# A minibinder against a DUF721 domain-containing protein

Our target is a DUF721 domain-containing protein from Archangium.

Target sequence: MMLPTMARRDPQTLEQLLPRVLARLAEQSGKAQSLVPVWNATVGPHISKHTRPYTLEAGELVITVASAEWAHTLSRQEPSLREQLNARLGTGAVSALVFRLE

Starting binder: SESAELERLFEIYMRKLRRLIKKLNSEMSEEDMEEFRELASAFTREYRSSSEEQRRRILEELAKFVDIVAEIVEDDQ

Computed backbone of the complex, before any changes:
């Protein structure tokens, strides 16, 4: 018989829990406004000024962008950005990033 | 004092968060709700174990989170 693993681990921290809970809120509502802090932390202040999380439906996170140039540039980085987001949000939280002109 | 005001604000926001979590309960899985409850516990635990400076930062984070949840929950009305 194996002892419960949870009884021997430290409780999860705010840093670990908060992004995952924000992801759950986005999945429940279909609206990605709860992801703004995680997106901003991922891409930094320069990119965040020209982008905004819009919807999260069926794993597809739509980010609105200020220009077609931003859409093009960020789309080329999609795999890397998605991986960085999921490192914060939880494995598989986002299955695709789509960049759309607002 | 400033410390007493901080404690009062933390209690107010935690109470509001717990009410908002209850409103989400009918719309979310039990697994998700357990994670929400774990987050509330983490806010309390880390607040209590932190210096006054860190407590201000935690309160600011809590207030931002409560505002996000409230906007989502109250827009459904």

Every structure and binding effect here is computed rather than measured.

## The binder's third helix and neighboring loop

We begin with F36→M + F65→L + D76→K, whose complex is predicted to be tighter than the starting one. M36 keeps the phenylalanine's packing on the target's V21 and L25. L65 retains target L18 but draws back from V21, L22 and L25, while K76 just grazes target Q28. Elsewhere, binder E71 gains a salt bridge to target K31, and binder I72 reaches target S29. Perhaps smaller side chains let the helix settle differently, though we cannot credit any single substitution. This variant becomes the parent sequence.

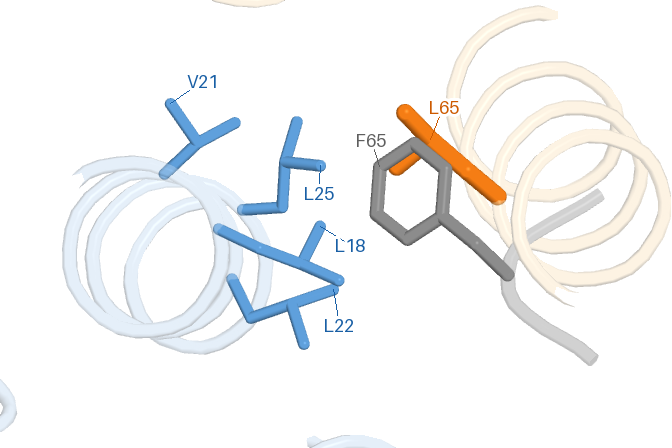
F65→L beside target L18, V21, L22 and L25, with the old side chain gray, the new one orange and target residues blue. The close-ups each come from a single predicted structure, whose polar contacts are dashed; the text follows the consensus of the predictions, so the two can differ.

In trial 2, M28→I + L59→V + D67→N is predicted to weaken binding, so we keep the parent sequence. The shorter I28 touches target Q28 but no longer R24. Binder positions 59 and 67 make no lasting contact, before or after. Binder I58 also slips off target L14, and E27 loses a backbone hydrogen bond with target Q28.

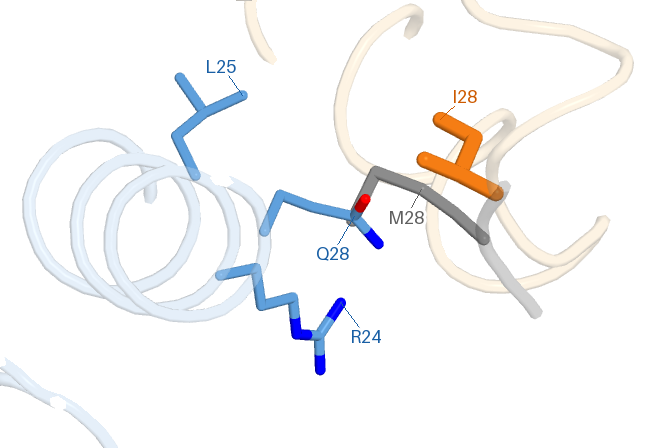
M28→I near target R24, L25 and Q28.

## Helix 2 along the target's L14 to V21

Now look at E38→V + F43→I + E46→W, which sharply impairs predicted binding. No reliable pose emerges, so we can only ask what is taken away. In the parent sequence, E38 rests on target L17 and F43 on target L14, while E46 lies against target T13 and L14 and hydrogen-bonds to the L14 backbone. Tryptophan cannot accept that bond, which may contribute.

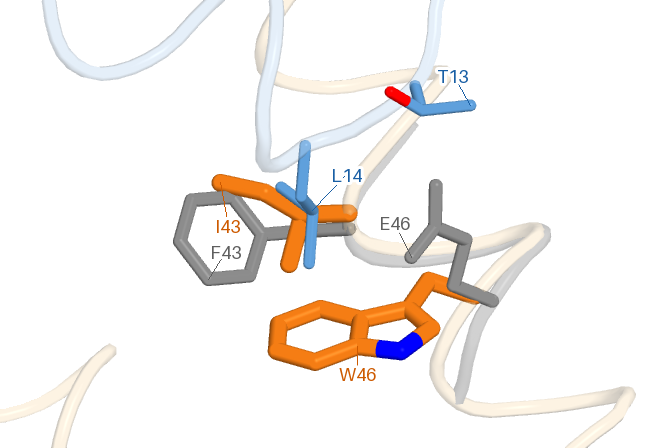
E46→W and F43→I near target T13 and L14, with the variant laid onto the earlier design's pose.

The E38→R + L39→F + I58→Y complex is modelled as far weaker than that of the parent sequence, and its arrangement is uncertain. E38, L39 and I58 normally cover the target's L14, L17, L18 and V21 between them. All three replacements are larger, so crowding is plausible.

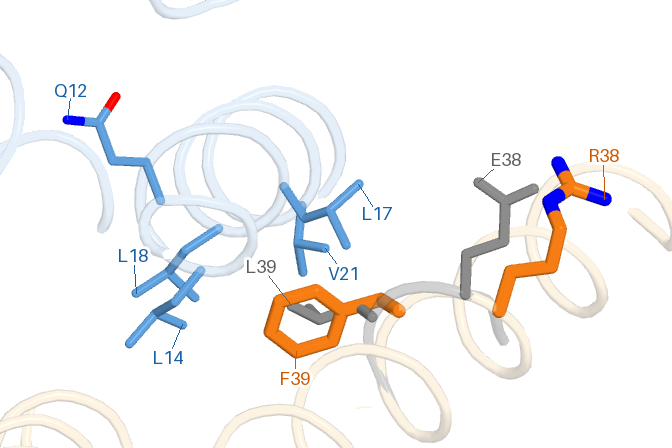
L39→F and E38→R beside target L14, L17, L18 and V21.

In trial 5, A42→I + L65→I + E71→D is predicted to weaken binding greatly. Yet I42 extends from target L14 to Q12, T13 and L17, and I65 adds target L22. Meanwhile, the shorter D71 loses the salt bridge to target K31, and binder R45 and E46 stop packing on target P11 and T13, respectively. The bulk at 42 may gain contacts at its neighbors' expense.

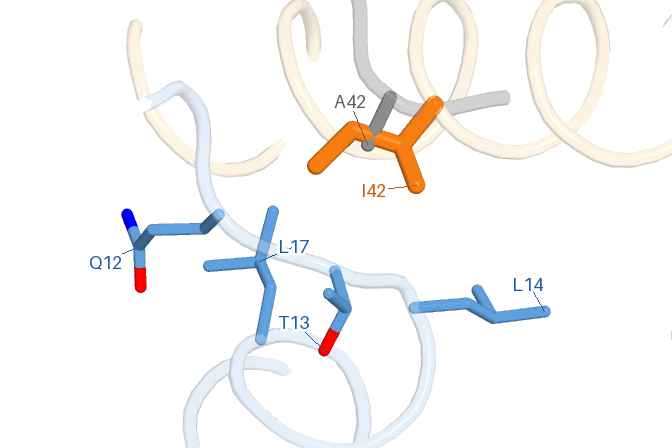
A42→I among target Q12, T13, L14 and L17.

Consider M28→I + E35→L + D75→A, which improves predicted binding and becomes the parent sequence. Binder position 35 trades contact with target L17 and a salt bridge to R20 for packing on R20 and V21. Leucine plausibly suits the valine and the arginine's hydrocarbon stem. A75 gives up a salt bridge to target K31, and I28 again lets go of target R24. Since M28→I also appears in a weaker variant, its own effect is unresolved.

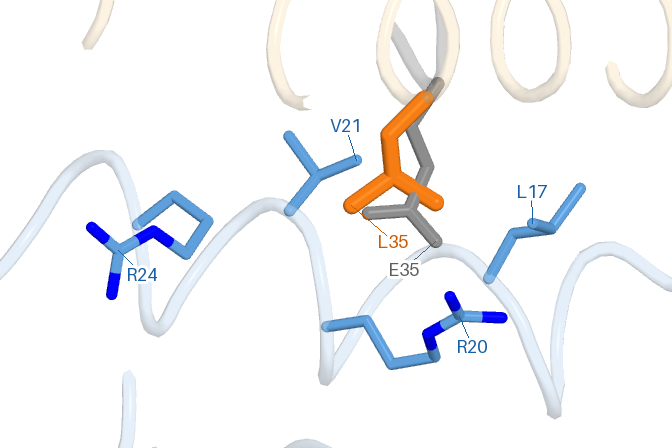
E35→L near target L17, R20, V21 and R24.

## Around the binder's I72 and across to helix 2

With L35→P + I58→V + I72→L, the computed complex is much weaker than that of the parent sequence. P35 touches target R24 instead of R20 and V21, and V58 leaves target L14. L72 keeps target L25 but loses Q28 and S29. Even binder E46 loses its hydrogen bond to target L14. Proline interrupts helical hydrogen bonding, so it may disturb much of helix 2.

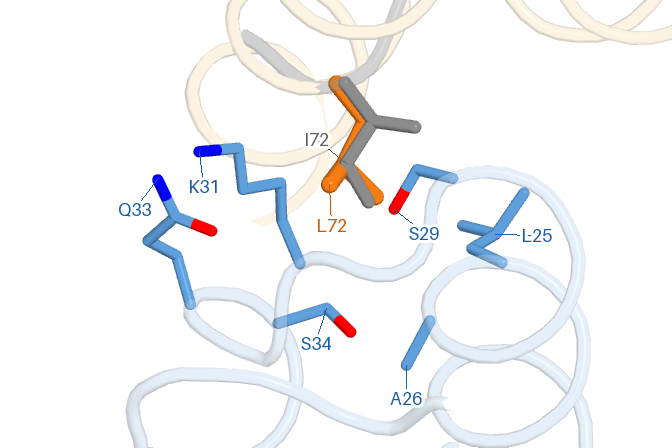
I72→L near target L25, S29 and K31, with the old binder laid onto the new pose.

In trial 8, R57→E + K64→Q + I72→A is predicted to weaken binding. Binder positions 57 and 64 stay clear of the target. Where I72 spans target L25, Q28 and S29, alanine only brushes L25, and binder V69 loses L25 too. Binder I68 picks up target L22 and S34, apparently without making up the difference.

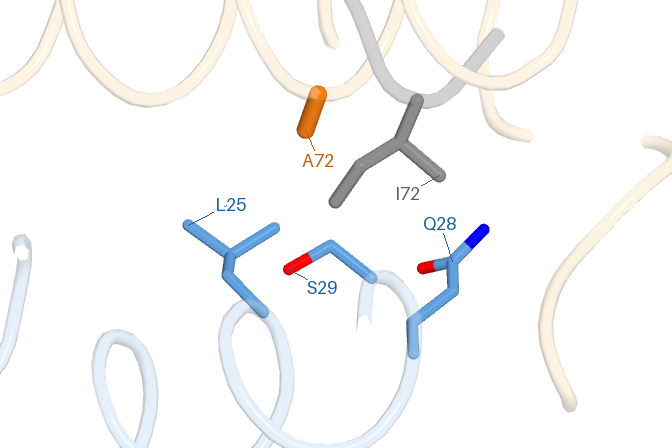
I72→A facing target L25, Q28 and S29.

Take E27→Q + E38→D + A42→T, which impairs modelled binding. Binder position 27 skims target Q28 either way. The shorter D38 hardly reaches target L17, while T42 adds target T13 to its L14 contact. Farther off, binder I72 and K76 lose their packing and hydrogen bond, respectively, with target Q28, changes the local contacts don't explain.

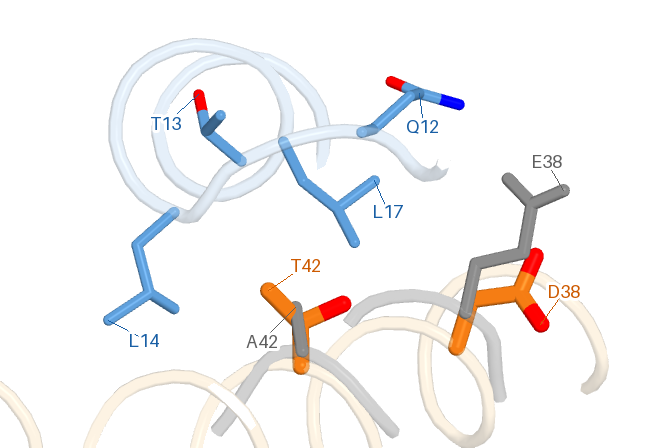
A42→T and E38→D beside target Q12, T13, L14 and L17.

We expect R45→P + E71→D + I72→R to bind far less tightly than the parent sequence. Proline, awkward within a helix, gives up R45's packing on target P11 and its hydrogen bond to the Q12 backbone. Neighboring E46 loses its backbone bond too. D71 again misses target K31. R72 hydrogen-bonds to target Q28 but abandons L25 and S29, putting a charge where there was hydrophobic packing.

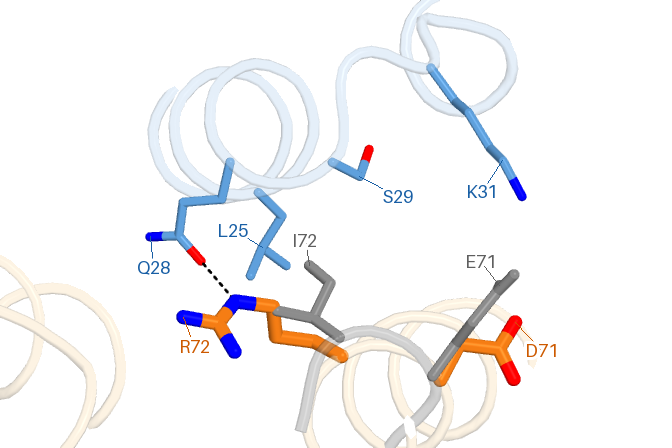
I72→R and E71→D near target L25, Q28, S29 and K31.

## The binder's face toward target L14 and L25

In trial 11, I28→Y + M36→E + E46→F is predicted to weaken binding severely, leaving no trustworthy pose. Tyrosine adds bulk where I28 meets target Q28. Glutamate brings charge to the position covering target V21 and L25, and phenylalanine cannot accept E46's hydrogen bond from target L14. Any of these could be costly.

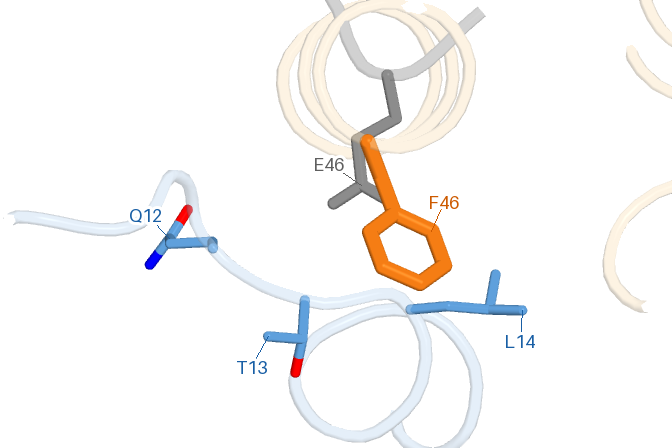
E46→F beside target Q12, T13 and L14.

Look next at A42→G + E46→M + L65→F, which badly impairs predicted binding. Again we cannot place the binder confidently. Glycine removes the methyl group resting on target L14 and tends to loosen helices, while methionine removes E46's carboxylate. F65 restores the starting ring where leucine only grazes target L18, L22 and L25.

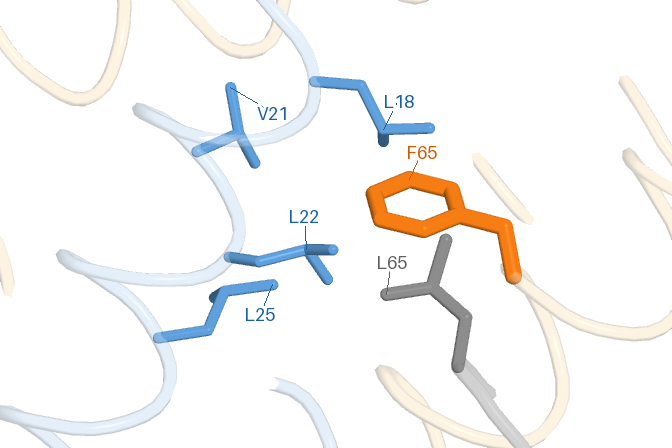
L65→F near target L18, V21, L22 and L25.

The L24→W + E38→L + E46→Q complex is computed to be weaker than that of the parent sequence. Still, Q46 preserves the glutamate's contacts, including the bond to target L14, so that bond seems to need an acceptor rather than a charge. L38 stays on target L17. W24 turns a glancing contact into packing on target L25 and Q28, but binder M36 and I28 lose those same partners, suggesting that the ring displaces them.

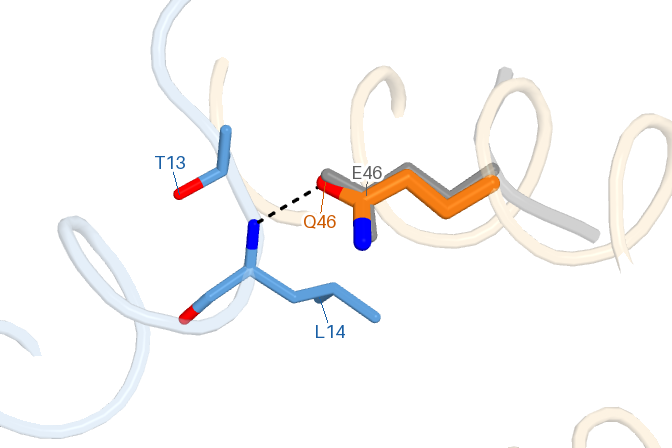
E46→Q against target T13 and L14.

In trial 14, L24→K + F43→Y + R45→E is predicted to weaken binding greatly. K24 loses leucine's light touch on target L25, while Y43 stays on target L14. E45 releases target P11 and Q12, and binder E46 again loses its backbone bond. Both replacements of R45 show that pattern, so the arginine may help hold this target loop in place.

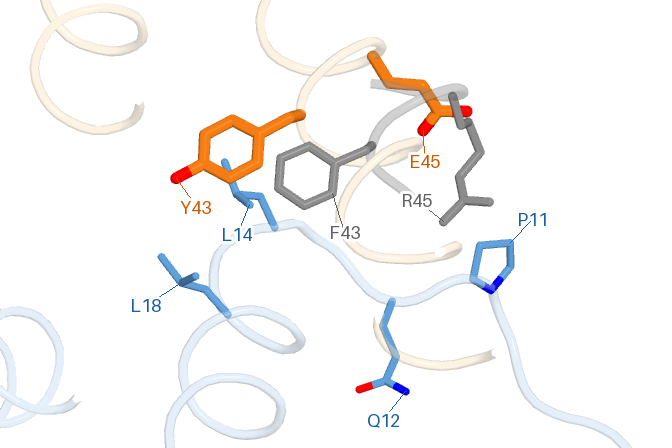
F43→Y and R45→E near target P11, Q12, L14 and L18.

Now consider I28→E + L39→M + E61→H, which impairs predicted binding. E28 leaves target Q28, and H61 loses a faint contact with target L18. M39 keeps only V21 of the target's L17, L18 and V21, suggesting that branched leucine fills this space better.

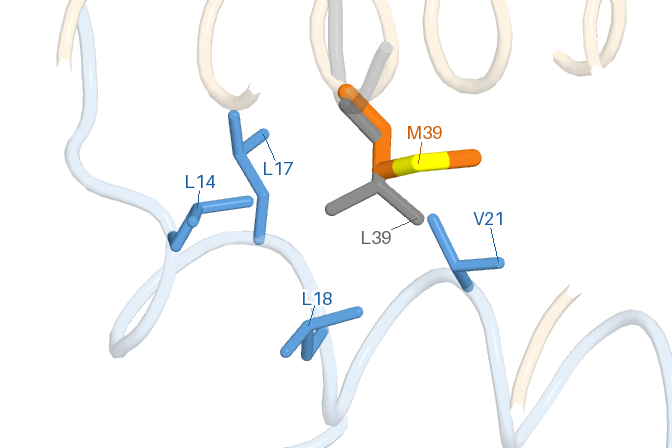
L39→M beside target L14, L17, L18 and V21.

The M36→I + A42→F + F43→L complex is predicted to be far weaker than that of the parent sequence, with no dependable pose. Isoleucine shortens the side chain facing target V21 and L25. Beside target L14, a ring replaces a methyl group and the neighboring ring disappears, which could spoil the fit.

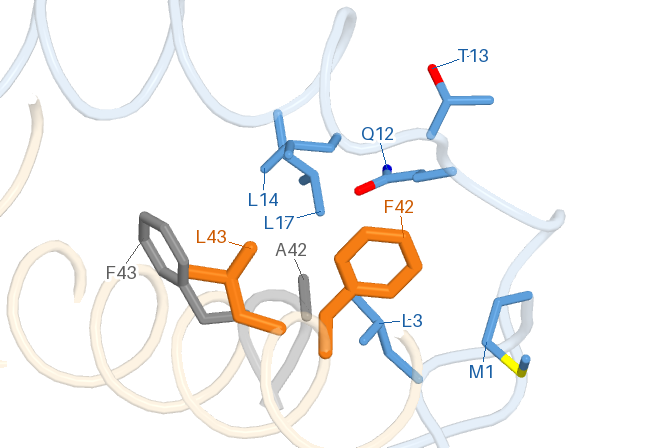
A42→F and F43→L near target Q12, T13, L14 and L17.

## The whole interface

The best design comes from trial 6 and carries M28→I + E35→L + F36→M + F65→L + D75→A + D76→K. Its modelled interface is confident, and it is predicted to bind far better than the starting binder.

Final binder: SESAELERLFEIYMRKLRRLIKKLNSEISEEDMELMRELASAFTREYRSSSEEQRRRILEELAKLVDIVAEIVEAKQ

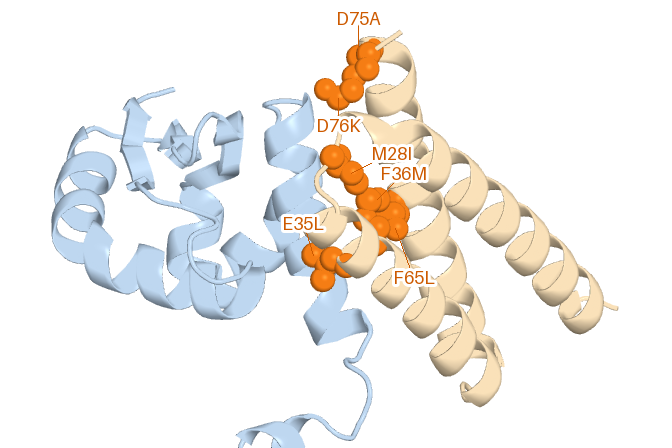
The final complex, with the target pale blue, the binder pale orange and side chains that differ from the start as orange spheres.

So what does this target want? Because substitutions come in groups, each preference is an inference. The predictions favor moderately sized hydrophobic side chains along the target's helix: binder L35, M36 and L39 over target L17 to L25, leucine at 65, and I68, V69 and I72 around target L25. At target L14, they favor a small A42 alongside binder F43 and I58.

At the edges, the predictions favor polar side chains with enough reach. Binder R45 and E46 hydrogen-bond to the backbone of target Q12 and L14. Binder D32 and E71 pair with target R24 and K31, and binder K76 bonds to target Q28.

They argue against prolines in helix 2, extra bulk at binder positions 39 and 42, hydrophobic residues at 46, a shortened acid at 71, and charge at 36 or 72. New contacts are a poor guide when they come with the loss of these existing ones.